The target is the CI repressor from Hyphomicrobiales: MSTEPLPLTLVFKQAGSASELARRLKITPSAVLQWDKVPPTRVLEVERITGVSRHLLRPDIFGARPIEGVSA

The starting binder is an antibody Fv: VH: EVQLVQSGAEVKKPGSSVKVSCKASGYTFTDYAISWVRQAPGQGLEWMGEILPEDGTAYYAQKFQGRVTITADESTSTAYMELSSLRSEDTAVYYCARFPSSYYDDPSYWGQGTLVTVSS VL: NFMLTQPHSVSESPGKTVTISCTRSSGSITDLSVQWYQQRPGSAPTTVIYRSSNRPSGVPDRFSGSIDSSSNSASLTISGLKTEDEADYYCQSVDNDLDETVFGGGTKLTVL

The two are predicted to dock like this:
């Protein structure tokens, strides 16, 4: 199994659209649209908005999803 | 094919305003933001702000907040950038541009540029 | 906030290979989607690389883009250098903290 982040198009879908995610983050649509992956400084806020786990958004930073509260 | 065509060169006096247009074609105007970038003579590229025509929301670089107004007219597929309280330092070529999208496999596109000269 | 730093100028002979660097001042370059623009005198910029390594239709395959995490930089590489490649080259990405597009300072390529 790859440790690749969840594709951004699926993350945008959870927010409704890239434009809606941008609106909620209070950044430009072109900024969100130019992402390759969720920027490190935005991961926790995107998780809050979309419900997509930080471990799916950026496994390279947060690692595999921890077992119940053991790590973050 | 994607094209961004801008209005012609302008000569302005200090203290006045300028409004540059950018007519888009070859794509769905509301699908992308239009950015404005300027380049003073012999200098690099400087982002000024952008607009998403879908809802008319504009975003501005901190440096230009309060002096620049960016708008769009969906019916004519045209974006506008207005810069007020002009100074000689605002002499530059002003470009509109459309940057890449993670939804689409497409490059950036640039307008041809509009020279704005501010002189007394 | 970060800056994208490019060399002011580079030069190389026709037929050779040149690499233009674009170094991120803070944070990781691997977090960025980097565009490269060519600008000839008196003309608008045109895209030679988008999303770090993709070539637009019509751009020769001798233009390539890459990311190097060890130097924290993006690179534009032009092989088989031609005199028509003489231009200014800019890298560009997005500053996610300031919500602004960021350009490198530009590199003047001279083909000797």
């Amino acid at each position: 199994m790859s440790t690749e982040p969840l594709p951004l198009t699926l993350v945008f879908k959870q927010a409704g659209s890239a434009s809606e995610l941008a609106r909620r983050l209070k950044i430009t649509p072109s900024a969100v649209l130019q992402w390759d992956k969720v920027p490190p400084t935005r991961v926790l806020e995107v998780e809050r908005i979309t419900g997509v786990s930080r471990h799916l958004l950026r496994p390279d930073i947060f690692g595999a999803r921890p077992i119940e509260g053991v790590s973050a | 094919e994607v094209q961004l065509v801008q209005s012609g060169a302008e000569v302005k006096k200090p203290g006045s305003s300028v409004k540059v247009s950018c007519k888009a074609s070859g794509y769905t105007f509301t699908d992308y933001a239009i950015s404005w970038v300027r380049q003073a003579p012999g200098q690099g590229l400087e982002w000024m702000g952008e607009i998403l025509p879908e809802d008319g929301t504009a975003y501005y670089a901190q440096k230009f907040q309060g002096r620049v107004t960016i708008t769009a007219d969906e019916s004519t597929s045209t974006a506008y950038m207005e810069l007020s309280s002009l100074r000689s330092e605002d002499t530059a070529v002003y470009y509109c541009a459309r940057f890449p999208s993670s939804y689409y496999d497409d490059p950036s596109y640039w307008g041809q540029g509009t020279l704005v000269t501010v002189s007394s | 906030n970060f800056m994208l730093t490019q060399p002011h100028s580079v030069s190389e002979s026709p037929g050779k290979t040149v690499t233009i660097s674009c170094t991120r001042s803070s944070g990781s370059i691997t977090d960025l989607s980097v565009q490269w623009y060519q600008q000839r005198p008196g003309s608008a910029p045109t895209t030679v690389i988008y999303r770090s390594s993709n070539r637009p239709s019509g751009v020769p395959d001798r233009f390539s883009g890459s990311i190097d995490s060890s130097s924290n930089s993006a690179s534009l590489t032009i092989s088989g250098l031609k005199t028509e490649d003489e231009a200014d080259y800019y890298c560009q990405s997005v500053d996610n903290d300031l919500d602004e597009t960021v350009f490198g300072g530009g590199t003047k390529l001279t083909v000797l």

The site centres on target residues Ile27 to Lys37, a short helix and its flanking loops. Target Ser19 and Arg23 lie toward the heavy chain, and target Pro39, Pro40 and Arg58 toward the light chain. Numbering runs sequentially along each chain, not by an antibody scheme. All structures are computed, and each change in binding is a model's prediction about the interface, not a measurement.

## Candidate 1

Heavy-chain proline 100 goes to isoleucine, and light-chain valine 94 to asparagine. The proline grazes target Leu33 and Gln34, while the valine rests against target Ala31 and Gln34. This candidate is predicted to bind about as strongly as the start, which is retained. Heavy-chain Ile100 now meets target Gln34, but heavy-chain Phe99 and light-chain Asn94 do not, so gains and losses may cancel.

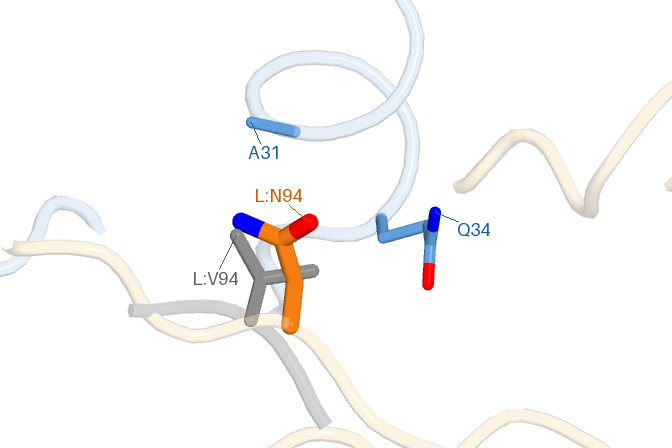
Light-chain valine 94 (gray) to asparagine (orange), with target Ala31 and Gln34 in blue. Each close-up shows one of several predicted models, with close polar atoms joined by dashes; the text goes by what most predictions agree on, which may be fewer bonds.

## Candidate 2

Heavy-chain leucine 52 goes to aspartate, and light-chain leucine 32 to methionine. The first leucine lies against target Ser19 and Pro29; the second has no consistent contact. The result is a large gain in predicted affinity, and both substitutions are carried forward.

Heavy-chain Asp52 still touches target Pro29, hydrogen-bonds to Ser19 and forms a salt bridge with Arg23. Light-chain Met32 settles against target Trp35 and Pro39. A carboxylate plausibly suits the polar, positive patch better than leucine does, though this pair cannot show how the credit divides.

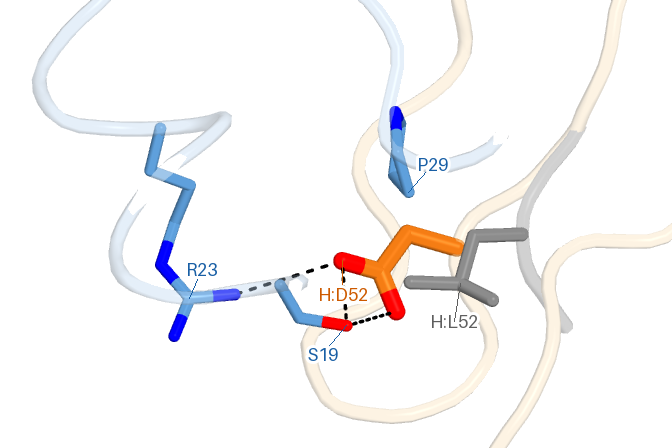
Heavy-chain leucine 52 to aspartate, with target Ser19, Arg23 and Pro29.

## Candidate 3

Light-chain methionine 32, which contacts target Trp35 and Pro39, goes to serine. This variant is modelled as a weaker binder than the best design so far and is dropped. Serine only brushes target Gln34 to Asp36, and neighbouring light-chain Asp31 loses its salt bridge to target Arg58. Serine may be too small to hold this part of CDR-L1 in position.

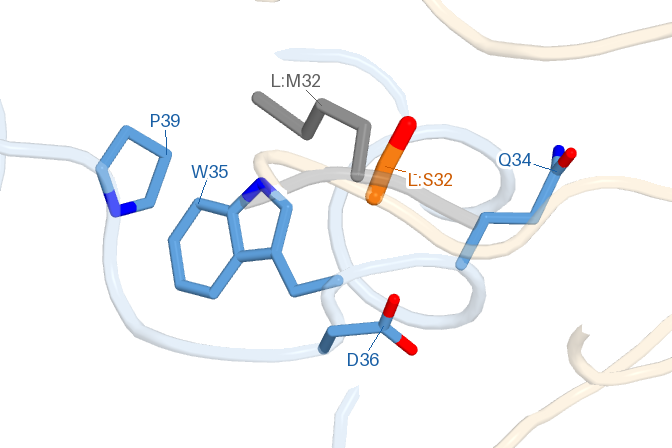
Light-chain methionine 32 to serine, with target Gln34, Trp35, Asp36 and Pro39.

## Candidate 4

Heavy-chain aspartate 52, which engages target Ser19, Arg23 and Pro29, goes to isoleucine. The computed result is a large loss in affinity, so aspartate stays. The model cannot place this variant reliably, leaving no new contacts to interpret. A likely cause is that a branched hydrocarbon can neither pair with arginine's charge nor accept a hydrogen bond.

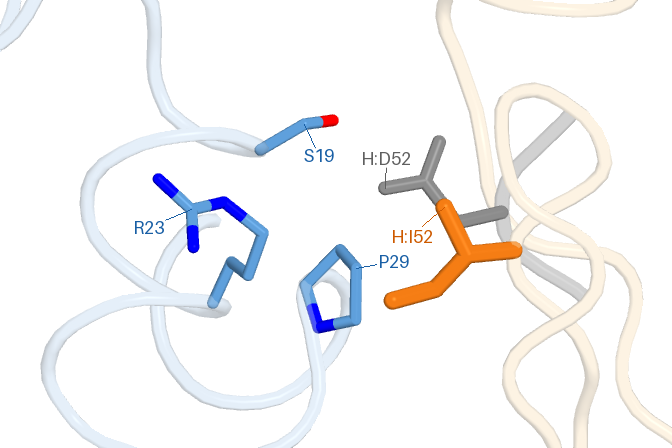
Heavy-chain aspartate 52 to isoleucine, with target Ser19, Arg23 and Pro29.

## Candidate 5

Light-chain threonine 101, in CDR-L3 and scarcely reaching target Gln34, goes to leucine. Relative to the best design so far, this makes a better predicted binder, and it is kept. Leucine fits against Ser30 and Ala31 on the target helix. The added nonpolar contact probably outweighs the heavy chain's loss of hydrogen bonds to target Ser19 and of the salt bridge from heavy-chain Asp55 to target Arg23.

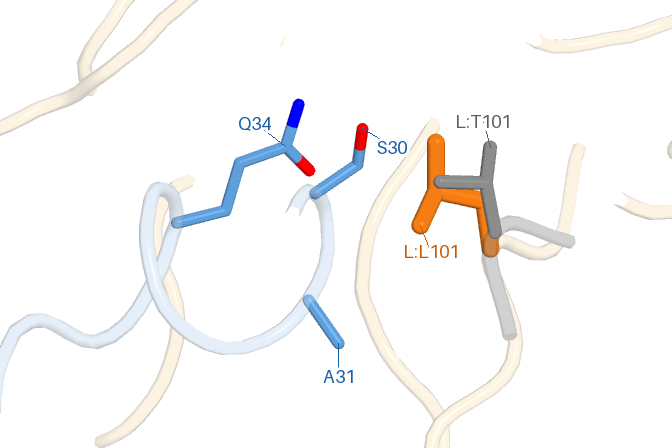
Light-chain threonine 101 to leucine, with target Ser30, Ala31 and Gln34.

## Candidate 6

Light-chain methionine 32 goes to arginine, and light-chain glutamine 92 to threonine. The methionine lies on target Trp35 and Pro39, and the glutamine hydrogen-bonds to target Gln34. The pair is expected to impair binding greatly and is discarded. Arginine keeps methionine's contacts, but the shorter threonine loses the hydrogen bond. That loss, a positive charge near target Lys37, or both could be responsible.

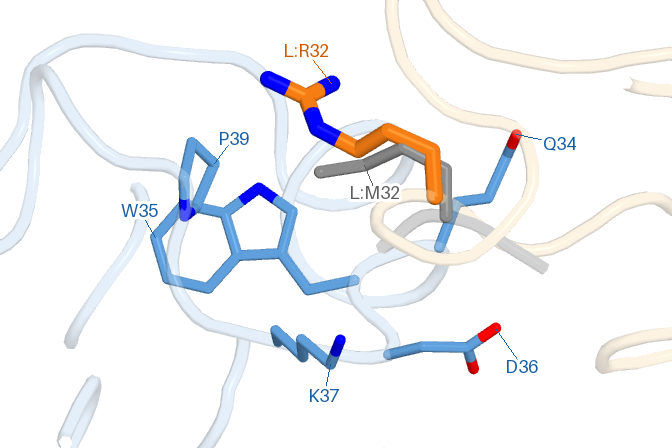
Light-chain methionine 32 to arginine, with target Trp35, Lys37 and Pro39.

## Candidate 7

Heavy-chain serine 102 goes to threonine, and light-chain asparagine 96 to phenylalanine. The serine shares a backbone hydrogen bond with target Leu33, and the asparagine touches target Pro39. In the model, this candidate binds about as strongly as the best design so far, so neither substitution is kept. The phenylalanine spans target Pro39 and Pro40, while the threonine loses the backbone bond, possibly an even trade.

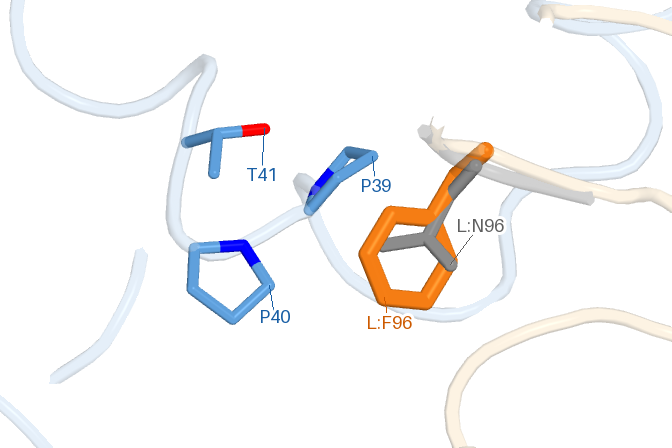
Light-chain asparagine 96 to phenylalanine, with target Pro39, Pro40 and Thr41.

## Candidate 8

Heavy-chain serine 35 goes to threonine, and light-chain aspartate 31 to serine. The heavy-chain serine grazes target Ser30. The aspartate makes backbone hydrogen bonds with target Asp36 and Lys37, leans on that lysine and pairs with target Arg58. Predicted affinity falls, and the pair is dropped. Heavy-chain Thr35 remains marginal, whereas light-chain Ser31 keeps only faint contact with target Asp36 and Lys37. The lost salt bridge and backbone bonds are the likelier cause.

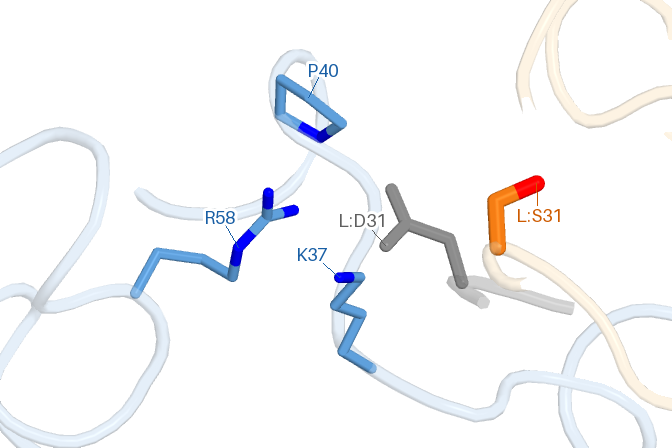
Light-chain aspartate 31 to serine, with target Lys37, Pro40 and Arg58.

## Candidate 9

Heavy-chain serine 35, just within reach of target Ser30, goes to threonine alone. This variant is predicted to be about as effective a binder as the best design so far, which stands. Threonine hardly engages the target either. Its neutrality points to the removal of light-chain Asp31 as the source of the previous candidate's loss.

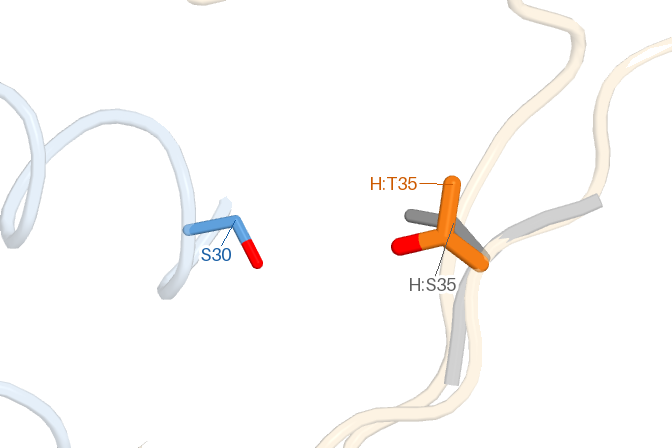
Heavy-chain serine 35 to threonine, with target Ser30.

## Candidate 10

Light-chain valine 94, seated against target Ala31 and Gln34, goes to methionine. The model returns a loss in affinity, so valine stays. Methionine touches the same residues, but heavy-chain Glu50, Glu54 and Tyr59 lose packing against target Ser30, Arg23 and Pro29, respectively. The longer side chain may nudge the target away from the heavy chain.

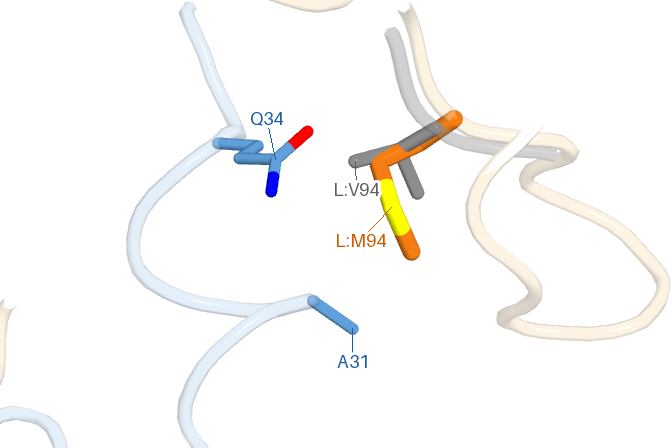
Light-chain valine 94 to methionine, with target Ala31 and Gln34.

## Candidate 11

Light-chain methionine 32 goes to serine, and light-chain leucine 101 to glycine. The methionine covers target Trp35 and Pro39, and the leucine target Ser30 and Ala31. Relative to the best design so far, the pair makes a far poorer predicted binder and is discarded.

Serine makes only glancing contact, glycine makes none that lasts, and light-chain Asp31 loses its backbone bonds to the target. This serine is already unfavourable in candidate 3, and stripping the leucine side chain from the helix probably adds to the cost.

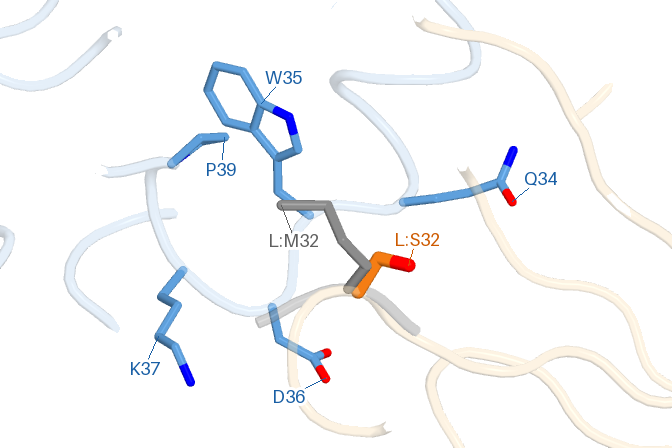
Light-chain methionine 32 to serine, with target Gln34, Trp35, Asp36 and Pro39.

## Candidate 12

Heavy-chain proline 107 goes to asparagine, and light-chain serine 52 to histidine. The proline has no regular target contact, and the serine skims target Asp36. The pair is expected to make little difference to binding and is not kept. Asparagine stays clear of the target, while histidine hydrogen-bonds to its Asp36. That bond may do little more than replace one with water.

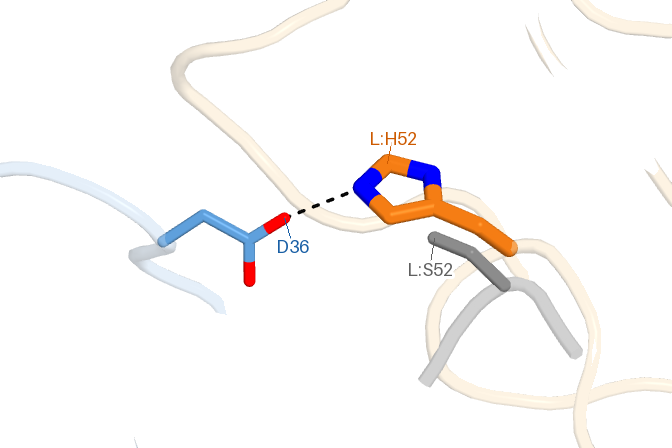
Light-chain serine 52 to histidine, with target Asp36.

## Candidate 13

Light-chain serine 33, whose backbone and hydroxyl both bond to the backbone of target Gln34, goes to arginine. This candidate is predicted to bind about as strongly as the best design so far, and serine stays. Arginine keeps the backbone pairing, forms salt bridges with target Glu4 and Asp36, and bonds to the backbone of target Leu33 and Trp35. The cost of ordering and desolvating a long, charged side chain may offset these additions.

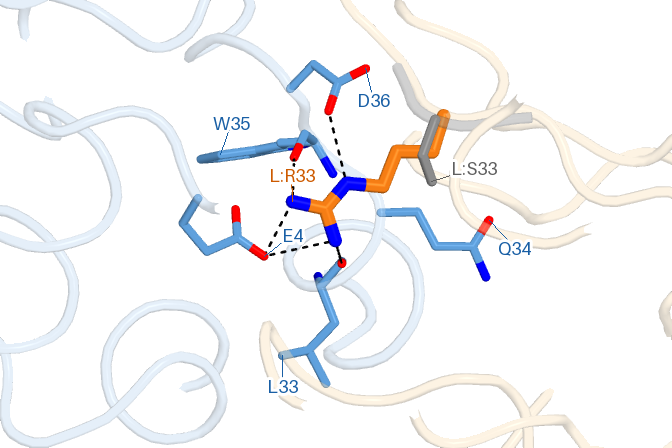
Light-chain serine 33 to arginine, with target Glu4, Gln34 and Asp36.

## Candidate 14

Light-chain methionine 32, resting on target Trp35 and Pro39, goes to asparagine. Predicted affinity rises, and the substitution is carried forward. Asparagine only brushes target Gln34 to Asp36. Nearby, light-chain Thr30 gains a hydrogen bond to target Lys37, although light-chain Asp31 and Ser33 each lose a contact.

These contacts do not clearly explain the gain. Since serine fares worse here than methionine and asparagine better, the position may matter more for shaping the loop than for direct packing.

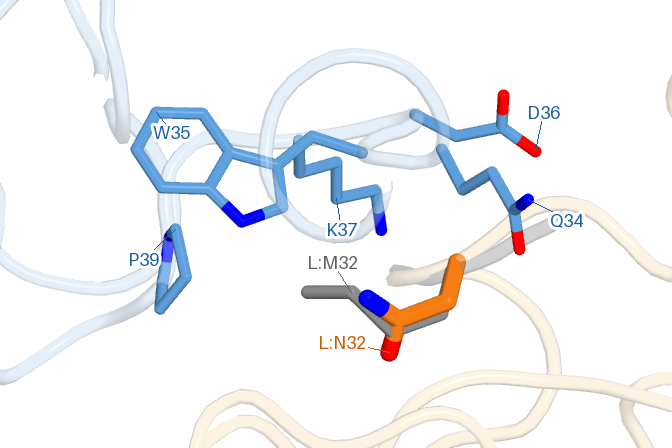
Light-chain methionine 32 to asparagine, with target Trp35, Lys37 and Pro39.

## Candidate 15

Heavy-chain serine 101, in faint contact with target Ala18, Ser19 and Leu33, goes to aspartate. The computed result is essentially no change in affinity, so serine is retained. Aspartate hydrogen-bonds to target Ser19, but heavy-chain Tyr103 leaves target Pro5, perhaps cancelling the benefit.

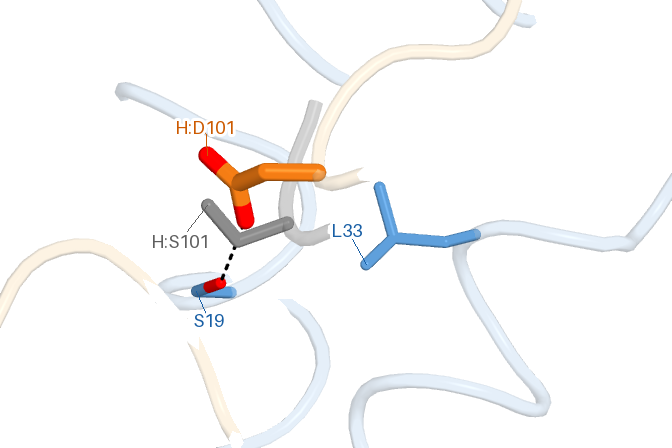
Heavy-chain serine 101 to aspartate, with target Ser19 and Leu33.

## Candidate 16

Heavy-chain tyrosine 59 goes to proline, and light-chain serine 33 to phenylalanine. The tyrosine lies across target Ile27, Thr28 and Pro29, and the serine shares a backbone bond with target Gln34. Relative to the best design so far, the pair makes a poorer binder in the model and is dropped.

Proline reaches only target Thr28, while phenylalanine keeps the backbone bond and adds contact from target Gln34 to Asp36. Losing the tyrosine's broad ring seems the likelier cause, though neither substitution is tested alone.

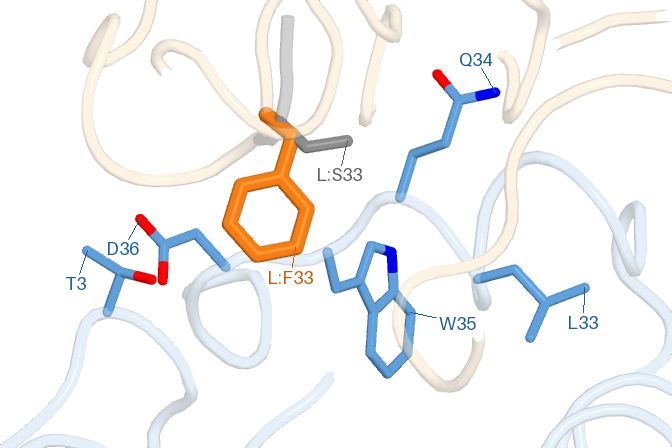
Light-chain serine 33 to phenylalanine, with target Gln34, Trp35 and Asp36.

## Candidate 17

Light-chain serine 33, paired through its backbone with target Gln34, goes to threonine. This is predicted to make little difference to binding and is not kept. Threonine preserves the bond and adds some packing against the same residue. Every side chain tried here retains that bond, suggesting that the backbone does most of this position's work.

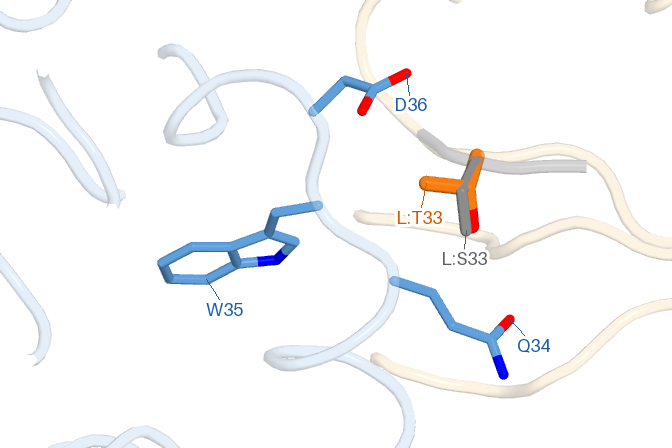
Light-chain serine 33 to threonine, with target Gln34, Trp35 and Asp36.

## The final design

The best design overall is candidate 14: VH: EVQLVQSGAEVKKPGSSVKVSCKASGYTFTDYAISWVRQAPGQGLEWMGEIDPEDGTAYYAQKFQGRVTITADESTSTAYMELSSLRSEDTAVYYCARFPSSYYDDPSYWGQGTLVTVSS VL: NFMLTQPHSVSESPGKTVTISCTRSSGSITDNSVQWYQQRPGSAPTTVIYRSSNRPSGVPDRFSGSIDSSSNSASLTISGLKTEDEADYYCQSVDNDLDELVFGGGTKLTVL

It differs from the start by heavy-chain leucine 52 to aspartate, light-chain leucine 32 to asparagine and light-chain threonine 101 to leucine. It is predicted to bind far better than the start, and its interface is modelled with confidence.

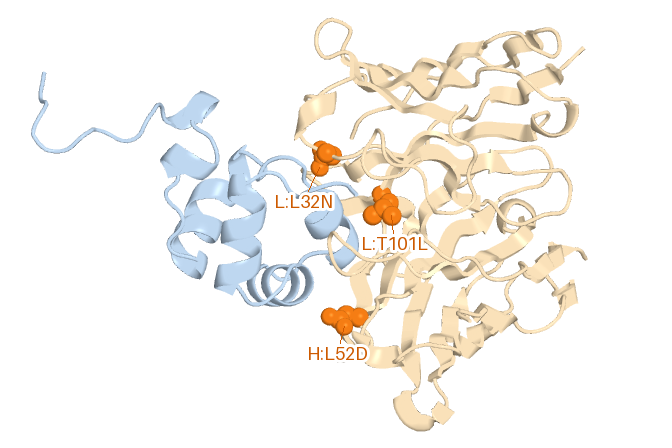
The final complex, with the target pale blue, the binder pale orange and side chains that differ from the start as orange spheres.

## What this target wants

The predictions favour an acidic side chain on each flank of the site: heavy-chain Asp52 facing target Arg23, and light-chain Asp31 facing target Arg58. Between them, they favour nonpolar contact of the appropriate size, with light-chain Leu101 and compact Val94 on the target helix and probably the ring of heavy-chain Tyr59 across target Ile27 to Pro29.

The best model also keeps hydrogen bonds from heavy-chain Glu50 to target Ser30, and from light-chain Gln35, Gln92 and the Ser33 backbone to target Gln34. At light-chain position 32, the predictions prefer asparagine to methionine, and methionine to serine.

They argue against a hydrophobic residue at heavy-chain 52, removing the acid at light-chain 31 and lengthening light-chain 94. Shortening heavy-chain 59 or light-chain 92 or 101 also looks risky, as does arginine at light-chain 32, though each appears only in a paired substitution. Extra polar contacts from light-chain 33 and 52 or heavy-chain 101 bring no predicted gain, so a new bond alone is little reason to expect a better binder.